The target was a nitroreductase family deazaflavin-dependent oxidoreductase from Actinomycetota.

Target sequence: MGSRVLEVPGRKTGEPRRTPVNLLTLDHARYLVAPRGHTQWVRNLRASGRGRLLVGRRSESFTANELEDDDKPPVLRAYLKRWKVEVGVFFEGVGPDSSDEELRRIAPDHPVFRIEPFNGPGAPRPGSPQP

Starting nanobody, numbered sequentially along the chain: EVQLVESGGGLVQPGGSLRLSCAASGRIPSDNIMGWYRQAPGKGRELVAGITSRGGKTGYADSVKGRFTISRDNAKNTLYLQMNSLRPEDTAVYYCAFLELDDFGGFFPTKTYWGQGTLVTVSS

Co-folded model of the target and the binder:
Amino acid sequence: MGSRVLEVPGRKTGEPRRTPVNLLTLDHARYLVAPRGHTQWVRNLRASGRGRLLVGRRSESFTANELEDDDKPPVLRAYLKRWKVEVGVFFEGVGPDSSDEELRRIAPDHPVFRIEPFNGPGAPRPGSPQP
Amino acid sequence: EVQLVESGGGLVQPGGSLRLSCAASGRIPSDNIMGWYRQAPGKGRELVAGITSRGGKTGYADSVKGRFTISRDNAKNTLYLQMNSLRPEDTAVYYCAFLELDDFGGFFPTKTYWGQGTLVTVSS
């Protein structure tokens, strides 16, 4: 239910690059979490502020805002609760039952973006497959 | 292509220890995860422990935490599993795995390589 393909334009070429991600929904907001840290897709998303999520034949454009470290613990906790088996190795023994202090300790190493739908009612983009 | 050769399995009494090794050879991508999986009789293959190439970050199955220690020597491309306080339920074929990671930051492996397995039997 969380798996998507993230597409972000390249910083230098503009050519889109893709990687699988797990999309987290928490309290009606949606988040991308970077378990491997400050990777190329993170740097590209910081530069563009925008990207797309693909699932099957559907796509959705989004804008992204990066969370401050102090805002990350509830998001990181929910992310680890869902995907610890897949991503836990990257979080240095911190898990969904760890204290907020432990989650804050690792937060600088794990970028988190809150995303919102892009192009509100005037330019809808949902549900169409991309070639 | 990555080739994996495991060693160190055998028969051991409950409470004993074993150290497994896995040598990786061939073209070794710099971003990877190596791990140990096991398959006990009548069960599916399960993750035991994993370790990243960058930063040496580790993860363990709950059933082995505190008893097993995973480590790697990146210069030798060799993975280790120190297994202490062994129990009969640890009896399984142990498989080394090498998970190739992409250079964009995805955490799903682009390729997975498996060793042939080494048998660990914990019995009186």
């Amino acid at each position: 239910m969380g798996s998507r393909v993230l597409e972000v334009p390249g910083r230098k070429t503009g050519e889109p690059r893709r990687t699988p991600v797990n999309l987290l929904t928490l309290d009606h907001a949606r988040y991308l979490v970077a378990p491997r840290g400050h990777t190329q897709w993170v740097r590209n998303l910081r530069a563009s502020g925008r990207g797309r999520l693909l699932v099957g034949r559907r796509s959705e454009s989004f804008t992204a805002n990066e969370l401050e470290d102090d805002d990350k613990p509830p998001v990181l906790r929910a992310y680890l609760k869902r995907w610890k088996v897949e991503v836990g190795v990257f979080f240095e023994g911190v898990g969904p039952d760890s204290s907020d202090e432990e989650l804050r300790r690792i937060a600088p190493d794990h970028p988190v973006f809150r995303i919102e739908p892009f192009n509100g009612p005037g330019a809808p983009r949902p549900g169409s497959p991309q070639p | 292509e990555v080739q994996l050769v495991e060693s160190g399995g055998g028969l051991v009494q409950p409470g004993g220890s074993l150290r497994l090794s896995c040598a990786a050879s061939g073209r070794i991508p710099s971003d990877n995860i190596m791990g140990w999986y096991r398959q006990a009789p009548g069960k599916g293959r399960e993750l035991v422990a994993g370790i990243t190439s960058r930063g040496g970050k580790t993860g363990y199955a709950d059933s082995v935490k505190g008893r097993f220690t995973i480590s790697r020597d990146n210069a030798k491309n060799t993975l280790y599993l120190q297994m202490n306080s062994l129990r009969p339920e640890d009896t399984a074929v142990y498989y080394c795995a090498f998970l190739e990671l992409d250079d964009f930051g995805g955490f799903f492996p682009t390729k997975t390589y498996w060793g042939q397995g080494t048998l660990v039997t914990v019995s009186s």

All structures and binding outcomes came from a predictive model and its score, not from laboratory measurement.

Trial 1 put tryptophan in place of the binder's Phe107, a CDR3 residue that lay against target Pro35, Val87 and Phe90. Predicted affinity increased, and the variant became the running best. Trp107 kept Pro35 and Val87 and exchanged Phe90 for Asn22 and Glu86, suggesting that the larger ring reached further across this partly polar site.

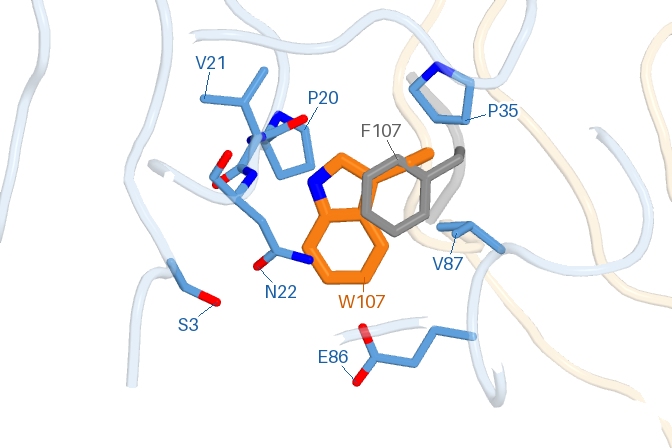
Tryptophan (orange) in place of binder Phe107 (gray), with target residues including Asn22, Pro35, Glu86 and Val87 (blue). Each close-up shows one of several predicted models, with close polar atoms joined by dashes; the description keeps to bonds found in a majority of the models.

Trial 2 tested threonine in place of Asp31 in CDR1 and serine in place of Asp103 in CDR3. Asp31 had only grazed target Arg36, whereas Asp103 formed a salt bridge with target Arg17. The variant was inferior by the score. Thr31 remained marginal, Ser103 hydrogen-bonded to Arg17, and binder Lys57 lost its salt bridge to target Glu92. Reduced charge pairing was a plausible cause.

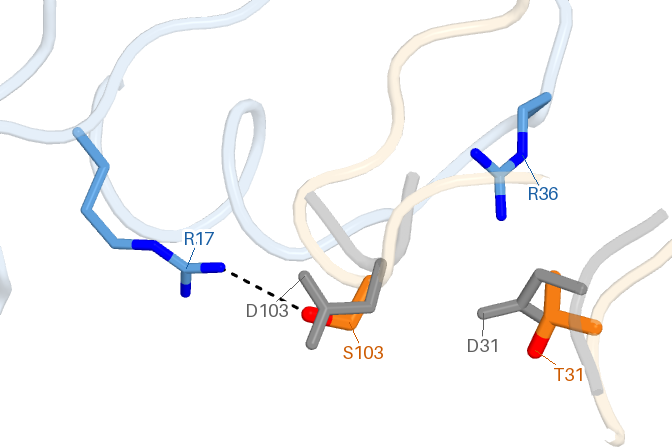
Serine in place of Asp103 and threonine in place of Asp31, with target Arg17 and Arg36.

Trial 3 combined tyrosine in place of Ile33 (CDR1), valine in place of Thr52 (CDR2), glutamate in place of Gly105 (CDR3) and aspartate in place of Trp107. On the target, Ile33 had touched Phe90, Thr52 had touched Val89 and Phe90, the Gly105 backbone had hydrogen-bonded to Trp41, and Trp107 had filled the site by Pro35 and Val87. Predicted affinity decreased sharply. The binder shifted, with Glu105 pairing with target Arg17 and Asp107 bonding to target Thr39 and Trp41. Tyr33 lay against Val89 and Phe90, while Val52 made no lasting contact. The new charges may have displaced the loop, but no mutation was isolated.

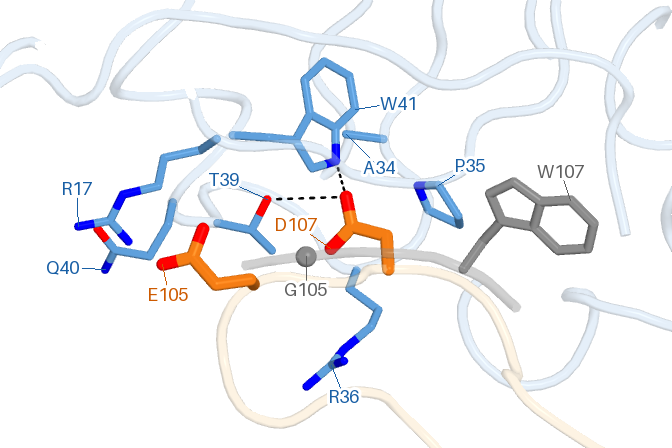
Aspartate in place of Trp107 and glutamate in place of Gly105, with target Arg17, Thr39 and Trp41.

Trial 4 introduced leucine in place of both Ile33 and Gly50 (CDR2), and aspartate in place of both Leu101 and Gly106 (CDR3). Ile33 had contacted target Phe90, Gly50 had skimmed Val89, Leu101 had rested on Arg36, and the Gly106 backbone had hydrogen-bonded to Thr19 and Arg36. The variant was expected to be a much weaker binder. It could not be placed reliably on the target, so crowding at the former glycines remained only a possible explanation.

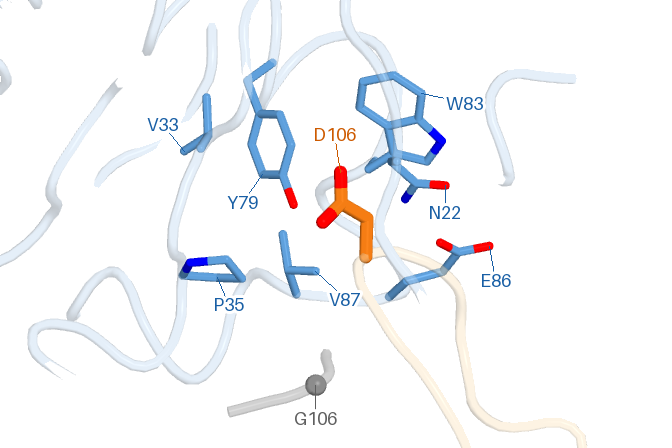
Aspartate in place of Gly106, overlaid on the earlier design's pose, with target Asn22, Pro35 and Tyr79.

Trial 5 used tyrosine in place of Ile33, glutamate in place of Ser53 (CDR2), aspartate in place of Phe104 (CDR3) and phenylalanine in place of Trp107. Ile33 and Trp107 had the contacts already described, and Ser53 had no stable partner. Phe104 had covered target Arg17, Arg18, Thr19, Gln40 and Trp41. The result was inferior by the score. Tyr33 met Val89, and Phe107 lacked the Asn22 and Pro35 contacts. Asp104 paired with Arg17, but binder Asp102 and Asp103 lost their salt bridges, so a third consecutive acid may have competed with its neighbours.

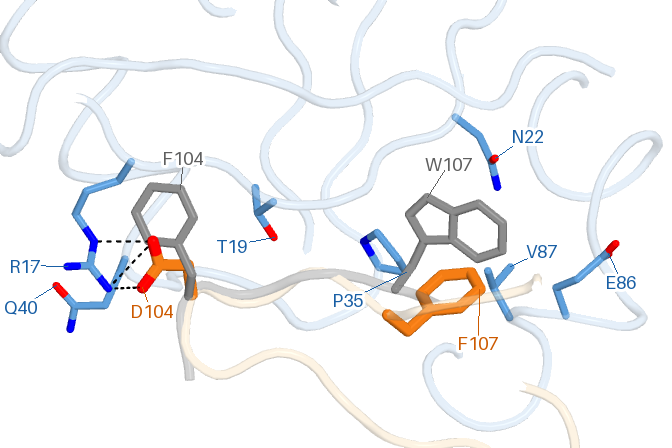
Aspartate in place of Phe104 and phenylalanine in place of Trp107, with target Arg17, Gln40, Glu86 and Val87.

Trial 6 put serine in place of Pro29, a CDR1 residue without a stable target partner, and asparagine in place of Trp107, which touched target Asn22, Pro35, Glu86 and Val87. The variant was superior by the score, and both mutations were carried forward. Asn107 lay against target Val21 and Pro35 and hydrogen-bonded to Asn22, Tyr79 and the Val33 backbone, while its own backbone bonded to that of Pro20. A compact amide, able to donate and accept hydrogen bonds, probably suited this site better than a ring, although Ser29 was not tested separately.

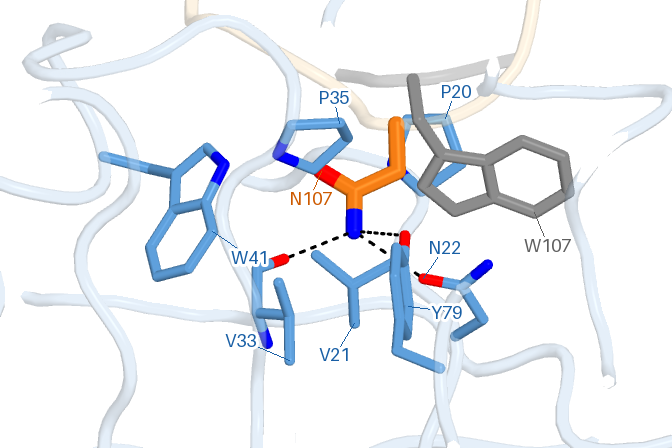
Asparagine in place of Trp107, with target Pro20, Asn22, Val33 and Tyr79.

Trial 7 tested leucine in place of Gly105, whose backbone bonded to target Trp41. Predicted affinity decreased greatly, and the model found no dependable binding orientation. The loop probably needed glycine's small size or its access to unusual backbone angles.

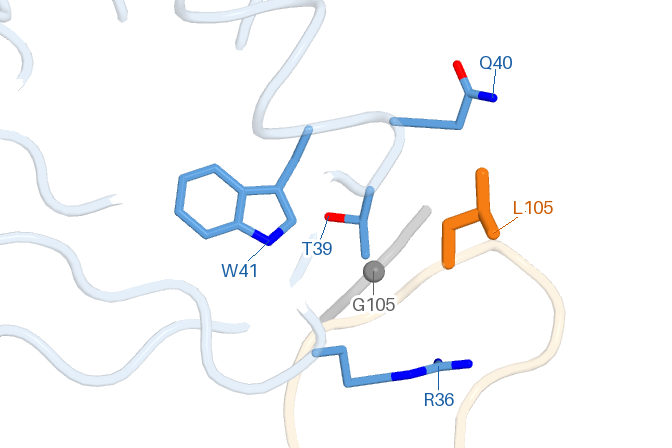
Leucine in place of Gly105, with target Arg36, Thr39, Gln40 and Trp41.

Trial 8 placed glutamate in the CDR3 loop in place of Asp103, the salt-bridge partner of target Arg17. The variant was expected to be a weaker binder. Glu103 lost the bridge and only brushed target Gln40. Since the charge was unchanged, side-chain length appeared to matter.

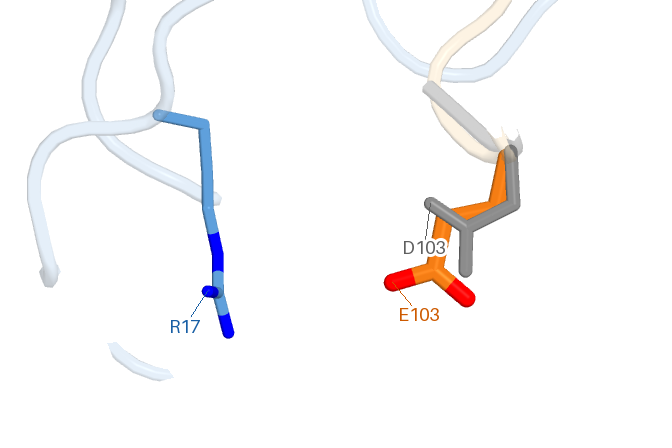
Glutamate in place of Asp103, with target Arg17.

Trial 9 introduced threonine in place of Gly106, whose backbone bonded to target Thr19 and Arg36. This was far inferior by the score. Thr106 kept the Arg36 bond and gained one to the target's Pro20 backbone, but both it and binder Asp102 lost their bonds to Thr19, and Asp103 lost its bridge to Arg17. Accommodating a branched side chain likely distorted the surrounding loop.

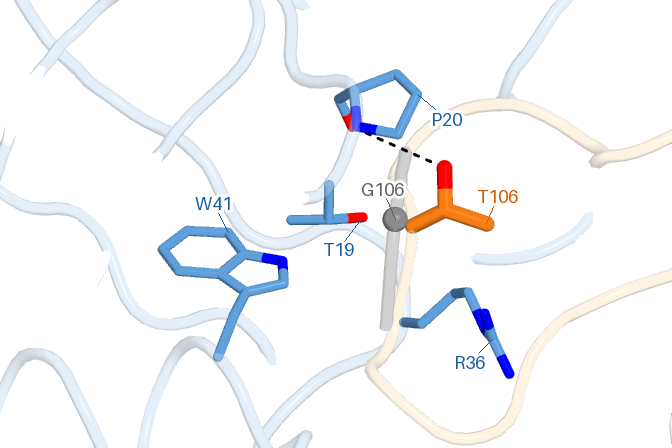
Threonine in place of Gly106, with target Thr19, Pro20, Arg36 and Trp41.

Trial 10 combined leucine in place of Gly50, proline in place of Ile51, tyrosine in place of Phe104 and tyrosine in place of Gly105. The two CDR2 residues had lain at the edge of target Val89. Phe104 had contacted target Arg17, Thr19, Gln40, Trp41 and Asn44, and Gly105 had bonded to Trp41. Predicted affinity decreased steeply, and no reliable complex emerged. Given trial 7, losing Gly105 may have been sufficient.

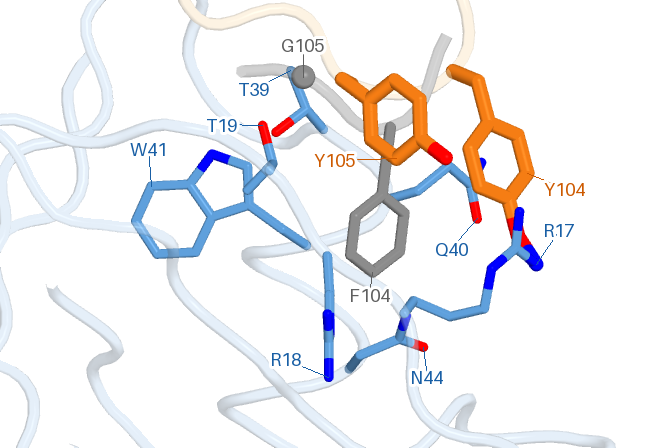
Tyrosines in place of Phe104 and Gly105, with target Arg17, Thr19, Gln40 and Trp41.

Trial 11 tested tyrosine in place of Asp31, which in the running best formed a salt bridge with target Arg36, and methionine in place of Thr52, which touched target Val89 and Phe90. The variant was inferior by the score. Tyr31 scarcely reached Arg36, Met52 retained only Phe90, and binder Asp62 lost a salt bridge with target Lys84. Lost charge pairing and reduced packing could both have contributed.

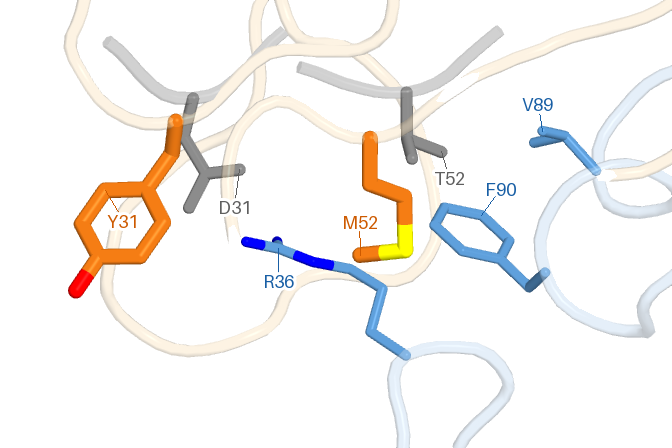
Methionine in place of Thr52 and tyrosine in place of Asp31, with target Arg36, Val89 and Phe90.

Trial 12 used lysine in place of Gly50, threonine in place of Ile51, valine in place of Phe104 and leucine in place of Phe108 (CDR3). Gly50 and Ile51 had grazed target Val89, Phe104 had covered the patch around Arg17 and Trp41, and Phe108 had touched Ser3, Pro20, Val21 and Asn22. The variant was expected to be a stronger binder and became the running best. Lys50 lay along Val89 and hydrogen-bonded to the target backbone at Val85 and Glu86, while Thr51 stayed peripheral. Val104 made backbone bonds with target Gln40 and Trp41, and Leu108 kept Pro20, now joined by binder Thr110. Lysine's reach to the target helix was a plausible source of the gain, though the mutations were not separated.

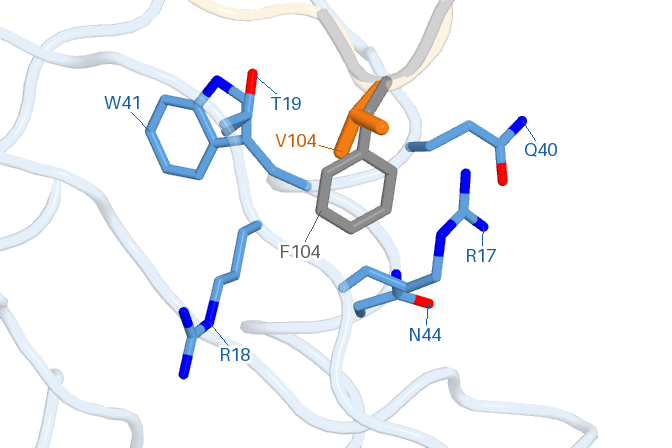
Valine in place of Phe104, with target Arg17, Thr19, Gln40 and Trp41.

Trial 13 put valine in place of Lys57 (CDR2) and tryptophan in place of Gly106. Lys57 had touched target Phe90 and paired with Glu92, and Gly106 had bonded to target Thr19 and Arg36. Predicted affinity decreased markedly, and the binder's position was uncertain. Bulk at position 106 was a likely cause, as in trial 9, perhaps compounded by removing the lysine's charge.

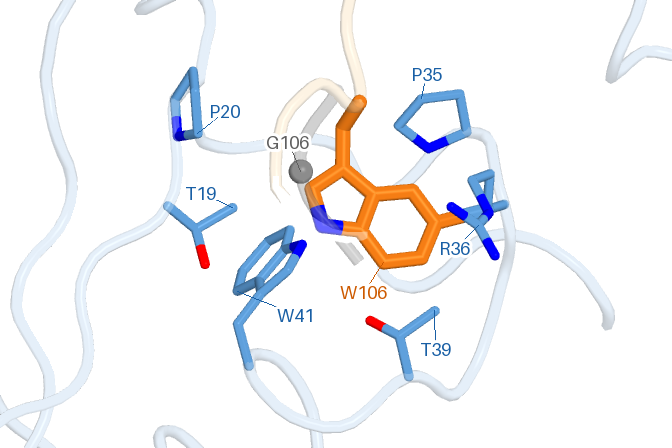
Tryptophan in place of Gly106, with target Thr19, Pro35, Arg36 and Trp41.

Trial 14 tested histidine in place of Asn107, which hydrogen-bonded to target Pro20, Asn22, Val33 and Tyr79. The variant was expected to be a weaker binder. His107 bonded to Pro20, Asn22 and Glu86 but not to Val33 or Tyr79, suggesting that its ring could not reproduce the amide's geometry.

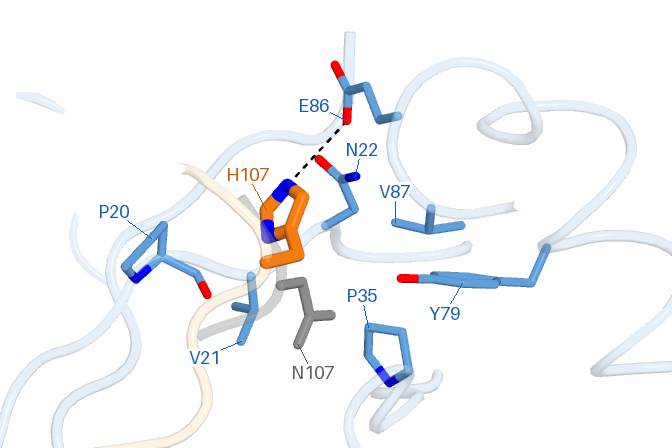
Histidine in place of Asn107, with target Pro20, Asn22, Tyr79 and Glu86.

Trial 15 combined asparagine in place of Thr58 (CDR2), isoleucine in place of Leu101, aspartate in place of Gly105 and arginine in place of Pro109 (CDR3). Thr58 and Pro109 had made glancing contact with target Val89 and Pro20, respectively, while Leu101 had rested on Arg36 and Gly105 had bonded to Trp41. The variant was far inferior by the score. No trustworthy contacts could be assigned, but the result matched the other replacements of Gly105.

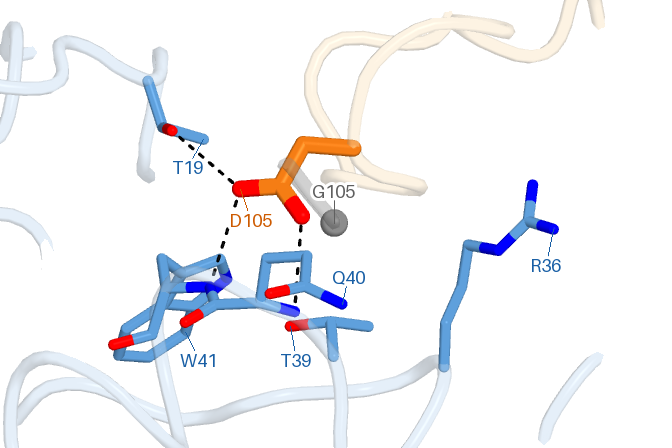
Aspartate in place of Gly105, with target Thr19, Arg36, Gln40 and Trp41.

Trial 16 introduced glutamate in place of Thr58, at the fringe of target Val89, and glutamine in place of Leu101, which lay against target Arg36. Predicted affinity decreased sharply. Glu58 stayed peripheral and Gln101 only skimmed Arg36 and Phe90. Binder Thr52 and Lys57 lost their packing against Phe90, and Lys57 also against Glu92. Either the loss of a nonpolar side chain or the new acid beside Lys57 may have loosened this region.

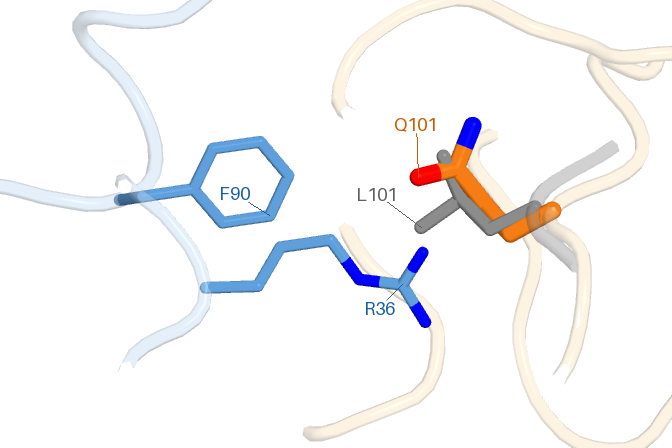
Glutamine in place of Leu101, with target Arg36 and Phe90.

The best design overall came from trial 12 and was far superior to the starting nanobody by the score. It carried Ser29, Lys50, Thr51, Val104, Asn107 and Leu108.

Final sequence: EVQLVESGGGLVQPGGSLRLSCAASGRISSDNIMGWYRQAPGKGRELVAKTTSRGGKTGYADSVKGRFTISRDNAKNTLYLQMNSLRPEDTAVYYCAFLELDDVGGNLPTKTYWGQGTLVTVSS

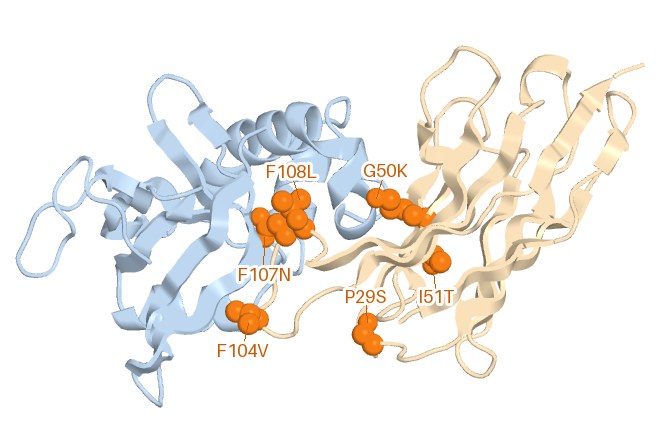
The final complex, with the target pale blue, the binder pale orange and side chains that differ from the start as orange spheres.

Overall, the predictions favored a closely fitted CDR3 rich in backbone hydrogen bonds. Aspartates at binder positions 102 and 103 paired with target Arg36 and Arg17, supported at Arg36 by binder Asp31 and nonpolar Leu101. Glycines were preferred at 105 and 106, and a small neutral amide at 107, facing target Asn22, Val33 and Tyr79. Positions 104 and 108 carried nonpolar side chains that did not need to be aromatic. A second patch, on the target from Val85 to Glu92, was held by packing from binder Ile33, Leu47 and Thr52 and by the long, positively charged Lys50 and Lys57. The predictions argued most clearly against any side chain at 105 or 106, a longer acid at 103 or histidine at 107. Less certainly, because the mutations came in combination, they also disfavored a polar residue at 101 and additional acids at 58, 104 or 107.